Q: The target is a cysteine methyltransferase from an Armatimonadota bacterium, and the binder is a nanobody.

Target: MNLRDHAFDLVRQIPKGKVTSYGDIADALPGRIPARTVGQWMASCPEGVPWWRVVGRDGGLPIARRGPGLAEEQRRRLARERVHWTEDDRVDMARCRWLPP

Starting nanobody: EVQLVESGGGLVQAGGSLRLSCAASGFTISKYVTYWYRQAPGKEREWVAAIYRSGGTSYADSVKGRFTISRDNSKNTVYLQMNSLKPEDTAVYYCNVLDLNGRTGPKDYWGQGTQVTVSS

Computed backbone of the complex, before any changes:
């Protein structure tokens, strides 16, 4: 299983209502994979991978830089899953962060 | 009762301007993320602009520099100022609000849309 497929398997384990950072996914993979590489994979992942549960370390939505409206779609999906938000429109990482095993 | 009413659409020549309004009733619009979307005939609905609860804004690349989203809390209204209009801006424009922190689940309200037609 290649690193990209391994990352997708980790992302599939993120519970509804929880999020994981790109760095957290990268750190759980063998080999030193940059967080931005995980970001590239999330922007082009297969159907059925809950890519929207992967967010920036500070609860921001950096997927905005990879295509028009992607951050807004992510926000909508996370709100549907009842993720908690801070007053400055970031995911509340203190309440919602889930670390892959 | 929660309502969103768009207005300000119409027919305008290329290079012209329009201002769309999204008036909210039954809730405080500044507590929600507000979006403008548009849908041209035969195309999927596409995101145009957002104004966040913080007052921050974002835009689709196709409209950046030409459109401005804003909010007037005293009128409970969000606006879309559209300048330098092009025929490809022709679409029905929809206002949409998203409740990020709804206790019974997310609530997602859409207006009924306002037609914008840009002639060459």
């Amino acid at each position: 299983m290649n690193l990209r497929d391994h990352a997708f398997d980790l992302v599939r384990q993120i519970p509804k209502g929880k999020v994981t950072s790109y760095g957290d996914i990268a750190d759980a993979l063998p080999g030193r994979i940059p967080a931005r590489t995980v970001g590239q994979w999330m922007a082009s992942c297969p159907e059925g991978v809950p890519w929207w549960r992967v967010v920036g370390r500070d609860g921001g939505l950096p997927i905005a830089r990879r295509g028009p409206g992607l951050a807004e779609e992510q926000r909508r999906r996370l709100a549907r899953e009842r993720v908690h938000w801070t007053e400055d429109d970031r995911v509340d990482m203190a309440r919602c962060r889930w670390l892959p095993p | 009762e929660v309502q969103l009413v768009e207005s300000g659409g119409g027919l305008v020549q290329a290079g012209g301007s329009l201002r769309l309004s999204c008036a909210a009733s039954g809730f405080t619009i500044s507590k929600y993320v507000t979006y403008w979307y548009r849908q041209a005939p035969g195309k999927e609905r596409e995101w145009v602009a957002a104004i966040y609860r913080s007052g921050g804004t974002s835009y689709a690349d196709s409209v950046k520099g030409r459109f401005t989203i804003s909010r007037d809390n005293s009128k409970n209204t969000v606006y879309l100022q559209m300048n330098s209009l092009k025929p490809e801006d022709t679409a029905v424009y929809y206002c949409n609000v998203l409740d990020l922190n709804g206790r019974t689940g997310p609530k997602d309200y859409w207006g009924q849309g306002t037609q914008v037609t840009v002639s060459s």

Where does the nanobody sit?

A: On a helix carrying target Glu72, Arg75, Arg76 and Arg80, and the following loop from Arg82 to Asp89. Numbering is sequential along each chain, not by an antibody scheme. All structures and binding outcomes here are computed, with no experimental test.

Q: The starting nanobody is the first template, the best design so far. What does N101H do to it?

A: Predicted binding is much weaker. In CDR3, Asn101 only grazes target Trp85, whereas histidine rests against it and hydrogen-bonds to Asp89 and the Thr86 backbone. But the nanobody shifts: despite some new contacts, its Tyr35 loses a hydrogen bond to target Glu72, and its Tyr52 no longer lies against Glu72 and Arg75. These losses may outweigh the gains.

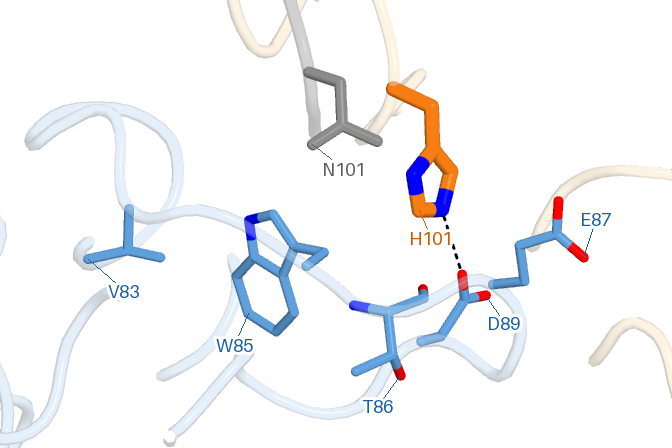
N101H, with the old side chain gray, the new one orange, and target residues including Trp85, Thr86 and Asp89 blue. In every panel, a dashed line is a polar contact in that particular model; the discussion ignores those that don't recur across predictions.

Q: What about Y52K+T104E?

A: This is expected to be a much weaker binder. Tyr52 in CDR2 hydrogen-bonds to target Glu72 and lies against Glu72, Arg75 and Asp89, while Thr104 in CDR3 just brushes Arg82. The variant cannot be placed reliably. Losing the ring is a plausible cause, though the mutations are not separated.

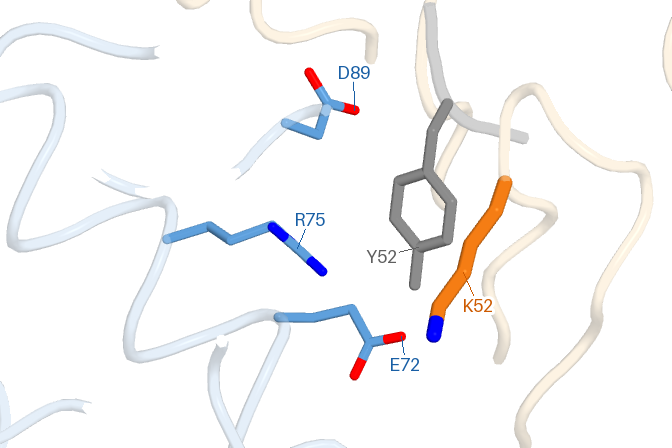
Y52K beside target Glu72, Arg75 and Asp89.

Q: And Y35W+R53L?

A: Predicted binding is far weaker, with no dependable pose. In CDR1, tryptophan lacks the hydroxyl that Tyr35 offers target Glu72. In CDR2, leucine cannot reproduce Arg53's salt bridge to target Asp89 or its hydrogen bond to the Thr86 backbone. Either loss could matter.

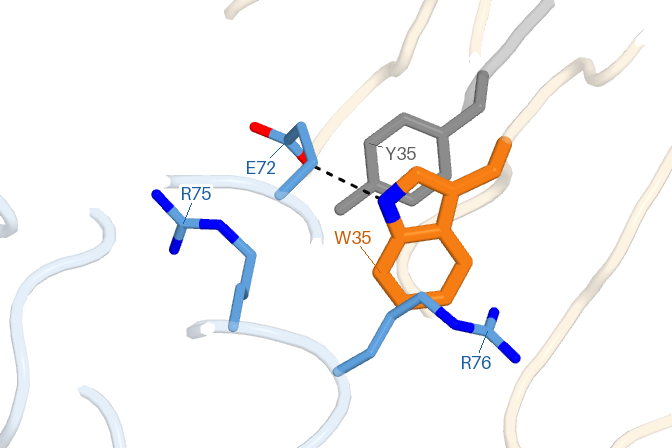
Y35W near target Glu72, Arg75 and Arg76.

Q: How does Y35R fare alone?

A: It is expected to be a far weaker binder. Instead of engaging target Glu72 as tyrosine does, Arg35 pairs with Asp89 and sits near the like charge of Arg75. The pose moves, and in the nanobody framework Tyr37 switches from target Arg76 to Glu72 while Trp47 leaves Gly69 and Glu72. The new salt bridge apparently cannot offset this disruption.

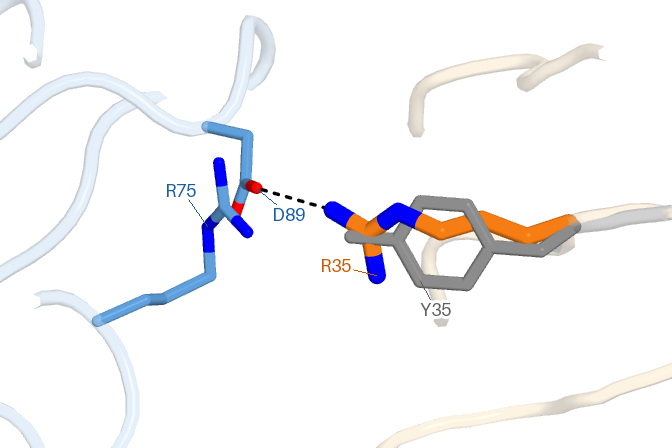
Y35R with target Arg75 and Asp89, the old binder overlaid on the new pose.

Q: What happens with Y52R+S54T?

A: Predicted binding is much weaker, and the pose is uncertain. Arginine would put a positive charge where Tyr52 contacts target Arg75. Threonine adds a methyl group where Ser54, also in CDR2, holds target Asp89 through backbone and side-chain hydrogen bonds. This trial cannot divide the blame.

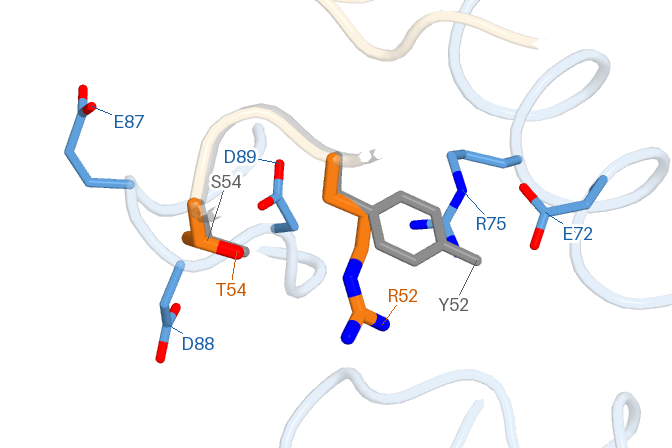
Y52R+S54T overlaid on the earlier pose, near target Glu72, Arg75 and Asp89.

Q: What does S58N do?

A: It is expected to be a weaker binder. Ser58 in CDR2 skims target Glu72, and asparagine skims both Pro68 and Glu72. Elsewhere, nanobody Trp47 and Asn101 gain contacts, so the interface offers no clear explanation.

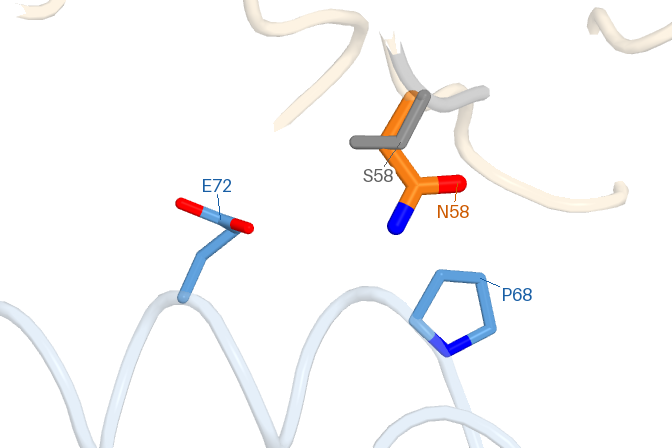
S58N beside target Pro68 and Glu72.

Q: And R53Y?

A: Predicted binding becomes much weaker. In a shifted pose, tyrosine leans on target Glu87 and bonds to Asp89 through its own backbone. Arg53's salt bridge to Asp89 and hydrogen bond to Thr86 are gone, suggesting that this acidic loop prefers a positive partner.

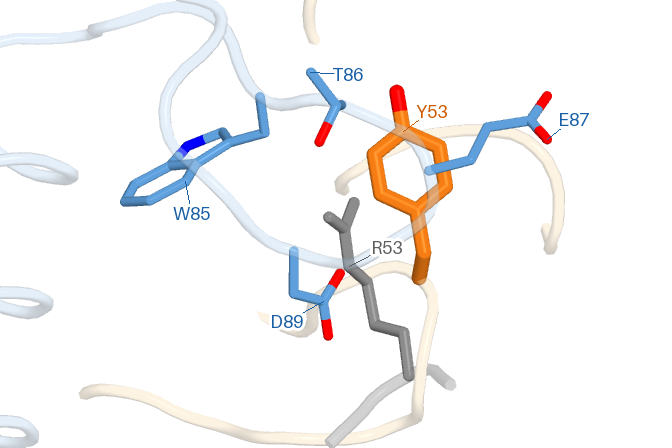
R53Y with target Trp85, Thr86, Glu87 and Asp89.

Q: What comes of Y52D+P106V?

A: The pair is expected to make a much weaker binder, with no trustworthy placement. Aspartate replaces the ring with a negative charge near target Glu72 and Asp89, which may repel it. Valine replaces a CDR3 proline that rests on target Arg80, and its share is unknown.

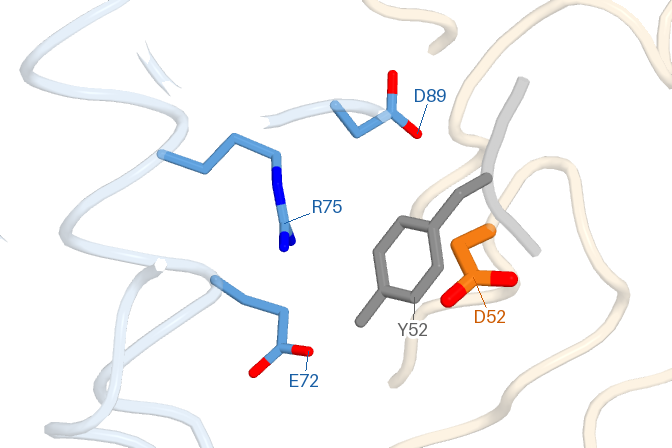
Y52D near target Glu72, Arg75 and Asp89.

Q: How about D108R?

A: Predicted binding is far weaker. Asp108 in CDR3 forms a salt bridge with target Arg76, and reversing the charge probably turns attraction into repulsion. No reliable pose emerges to confirm that.

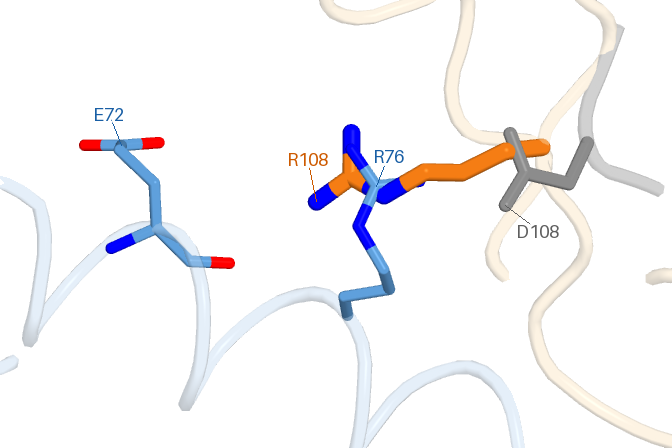
D108R overlaid on the earlier pose, with target Glu72 and Arg76.

Q: What is the effect of R53G?

A: The result is expected to be a much weaker binder. Glycine keeps only a faint contact with target Asp89, without the salt bridge or the bond to Thr86. Since both a large neutral side chain and none at all fare poorly, arginine's charge and reach seem important.

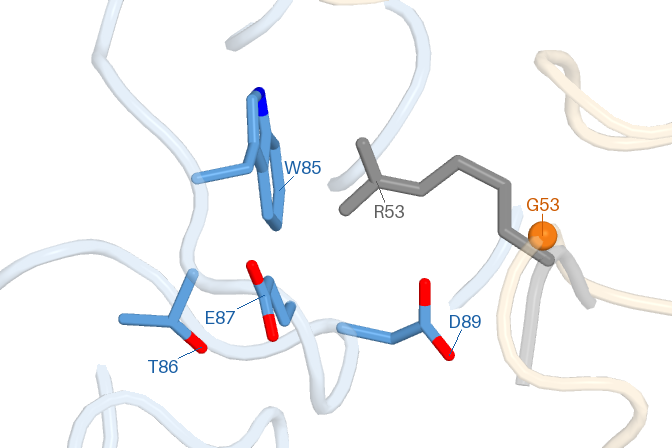
R53G beside target Trp85, Thr86, Glu87 and Asp89.

Q: And Y35E?

A: Predicted binding is much weaker, and the nanobody has no settled position. Glutamate would face the like charge of target Glu72. Arginine also does badly here, so the position seems to suit tyrosine's particular combination of a neutral ring and a hydroxyl.

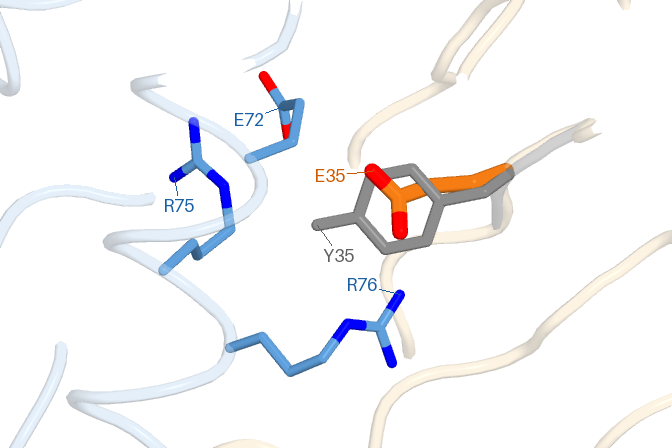
Y35E overlaid on the earlier pose, with target Glu72, Arg75 and Arg76.

Q: What about V33I+T104L?

A: This is expected to be a weaker binder. Val33 in CDR1 lightly touches target Arg75, and isoleucine also brushes Asp89. Leu104 loses threonine's slight contact with target Arg82. Meanwhile, nanobody Ser54 loses its hydrogen bonds to Asp89 and Leu98 leaves Ala79, which may explain the decline without implicating either mutation alone.

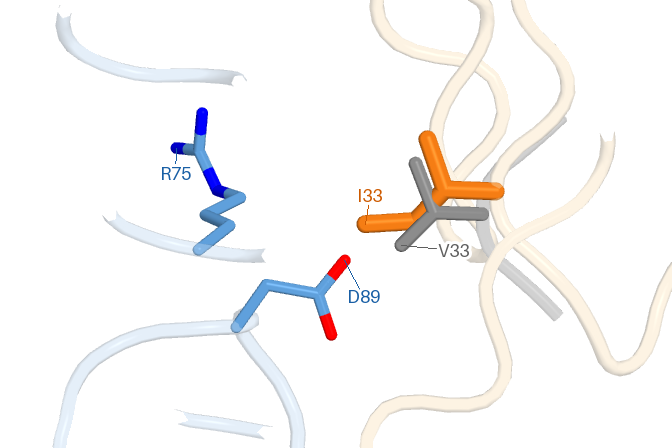
V33I near target Arg75 and Asp89.

Q: How does D108Q turn out?

A: Predicted binding is far weaker, with no credible pose. Glutamine can hydrogen-bond but cannot form aspartate's salt bridge with target Arg76. Removing the negative charge, even without reversing it, appears costly.

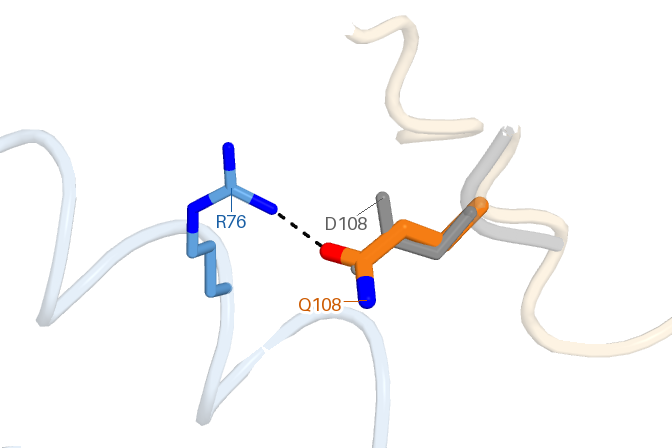
D108Q beside target Arg76.

Q: And P106M?

A: Predicted binding is about the same. Methionine gives up proline's contact with target Arg80 and finds no lasting replacement, so that contact looks dispensable. The starting nanobody remains the template.

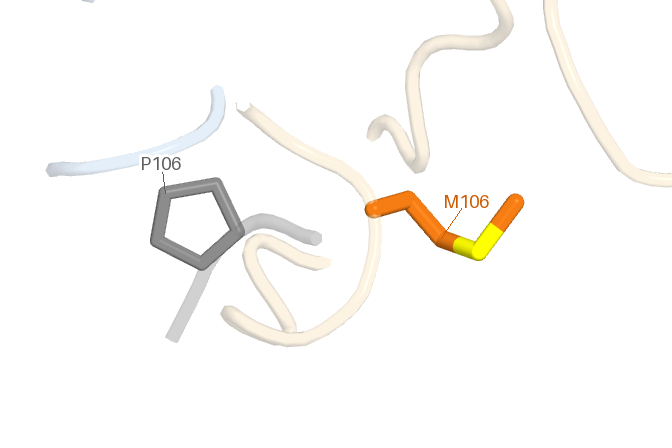
P106M, with the old binder overlaid on the new pose and no target residue near enough to show.

Q: What does S58P+D108E do?

A: It is expected to be a stronger binder, and becomes the template. Pro58, like serine, only grazes target Glu72. Glu108 keeps the salt bridge to target Arg76 and adds one to Arg80, plausibly through its longer reach. Nanobody Tyr52, Asn101 and Gly102 also gain hydrogen bonds to target Arg75, Trp85 and Arg82, respectively. The added bridge is an appealing explanation, but neither mutation is tried alone.

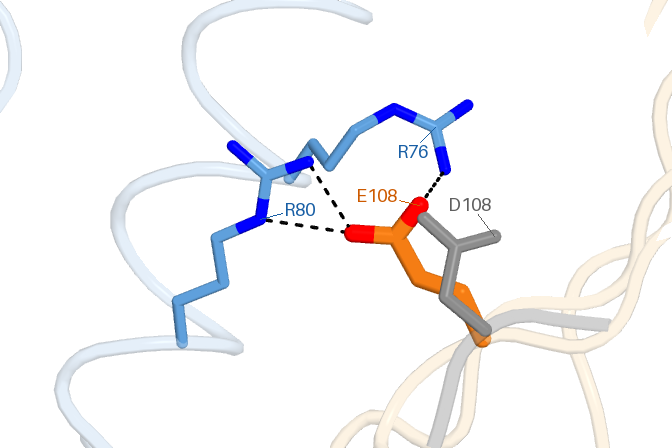
D108E with target Arg76 and Arg80.

Q: On that template, what about N96E+L100V?

A: Predicted binding is weaker, so neither is kept. In CDR3, Glu96 turns asparagine's hydrogen bond with target Arg76 into a salt bridge. Val100 retains leucine's contacts with target Arg75 and Trp85 and adds a backbone hydrogen bond to Trp85. These apparent gains leave the decline unexplained.

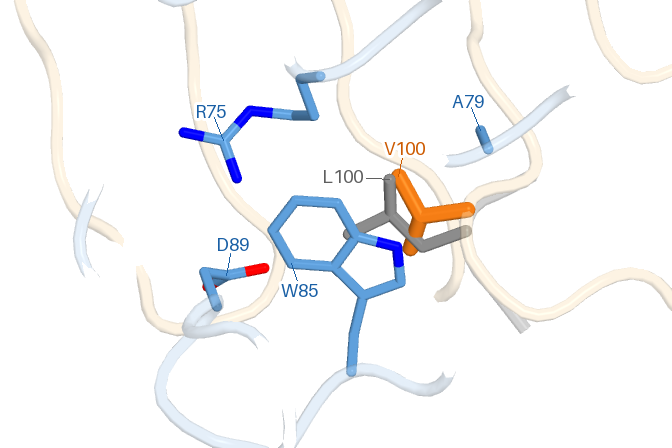
L100V among target Arg75, Ala79, Trp85 and Asp89.

Q: And G105S?

A: Predicted binding is stronger, and the mutation joins the template. Gly105 in CDR3 bonds through its backbone to target Arg82, whereas serine has no persistent target contact. Nearby, nanobody Asn101, Gly102 and Arg103 lose contacts, and Arg103 approaches the like charge of target Arg82. The contacts do not account for the gain; serine might restrain the loop, but that is conjecture.

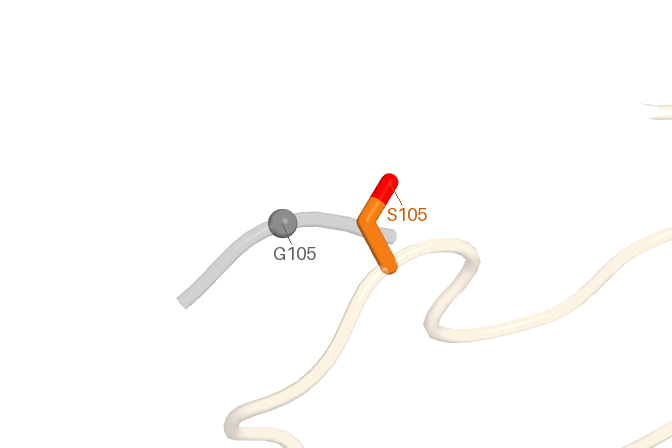
G105S, with the old binder overlaid on the new pose and no target residue within drawing range.

Q: What does Y52R do by itself?

A: It is expected to be a much weaker binder, with no reliable placement. In this template, Tyr52 hydrogen-bonds to both target Glu72 and Arg75 while lying against them and Asp89. Every charged replacement tried fares badly, and this one needs no second mutation to do so. A neutral, polar ring probably suits these mixed charges.

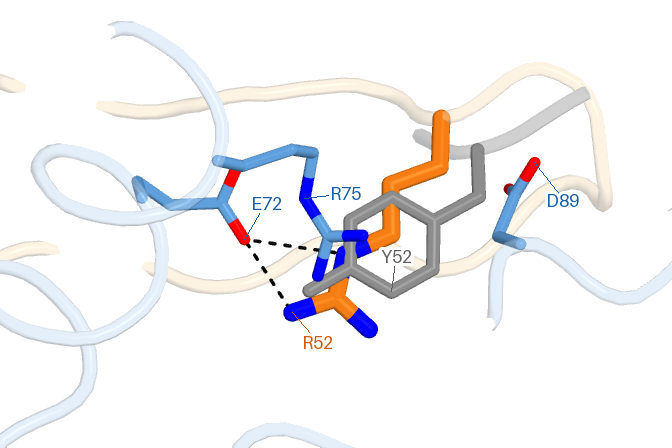
Y52R beside target Glu72, Arg75 and Asp89.

Q: And V33M+P58G?

A: Predicted binding is far weaker. Met33 presses more closely on target Arg75 than valine does, while Gly58 loses proline's light touch on Glu72. Nanobody Tyr52 loses its bond to Arg75 and its contact with Asp89, and Arg53 its backbone bond to Asp89. Crowding by methionine or a looser CDR2 could be responsible.

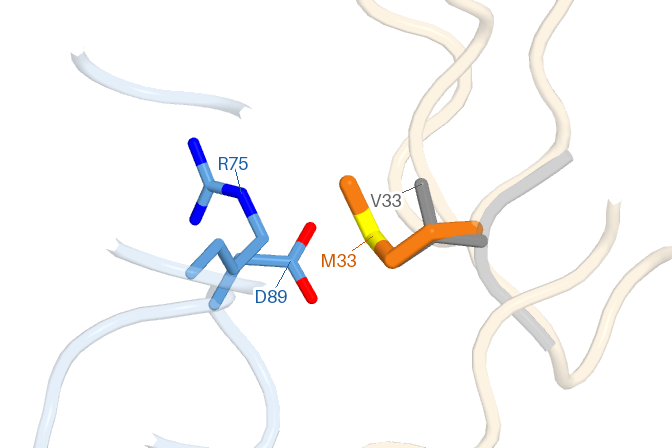
V33M near target Arg75 and Asp89.

Q: Which design comes out best overall?

A: The one carrying S58P+G105S+D108E. It is expected to be a stronger binder than the start, and its interface is modeled with confidence.

Final nanobody: EVQLVESGGGLVQAGGSLRLSCAASGFTISKYVTYWYRQAPGKEREWVAAIYRSGGTPYADSVKGRFTISRDNSKNTVYLQMNSLKPEDTAVYYCNVLDLNGRTSPKEYWGQGTQVTVSS

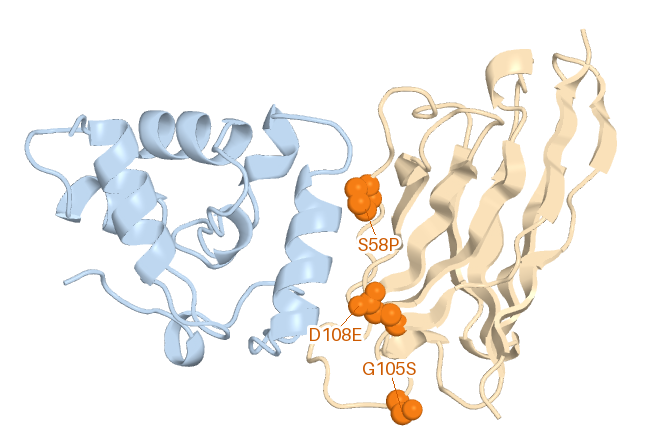
The final complex, with the target pale blue, the nanobody pale orange and the side chains from S58P+G105S+D108E as orange spheres.

Q: What does this target want from a binder?

A: The predictions favor tyrosines at nanobody positions 35 and 52, offering rings and hydroxyls around target Glu72 and Arg75. They favor arginine at 53, with Ser54 alongside, to hold target Asp89. Position 108 calls for an acid facing target Arg76, and glutamate also reaches Arg80.

Supporting these, nanobody Tyr37 and Asn96 hydrogen-bond to target Arg76, Trp47 covers Gly69 and Glu72, and Leu98 and Leu100 lie along the helix and Trp85. The best design also has Pro58 and Ser105, though neither makes a substantial contact.

The predictions argue against charges at 35 or 52, neutral residues at 53, loss of the acid at 108, and new contacts that come at the cost of displacing the tyrosines.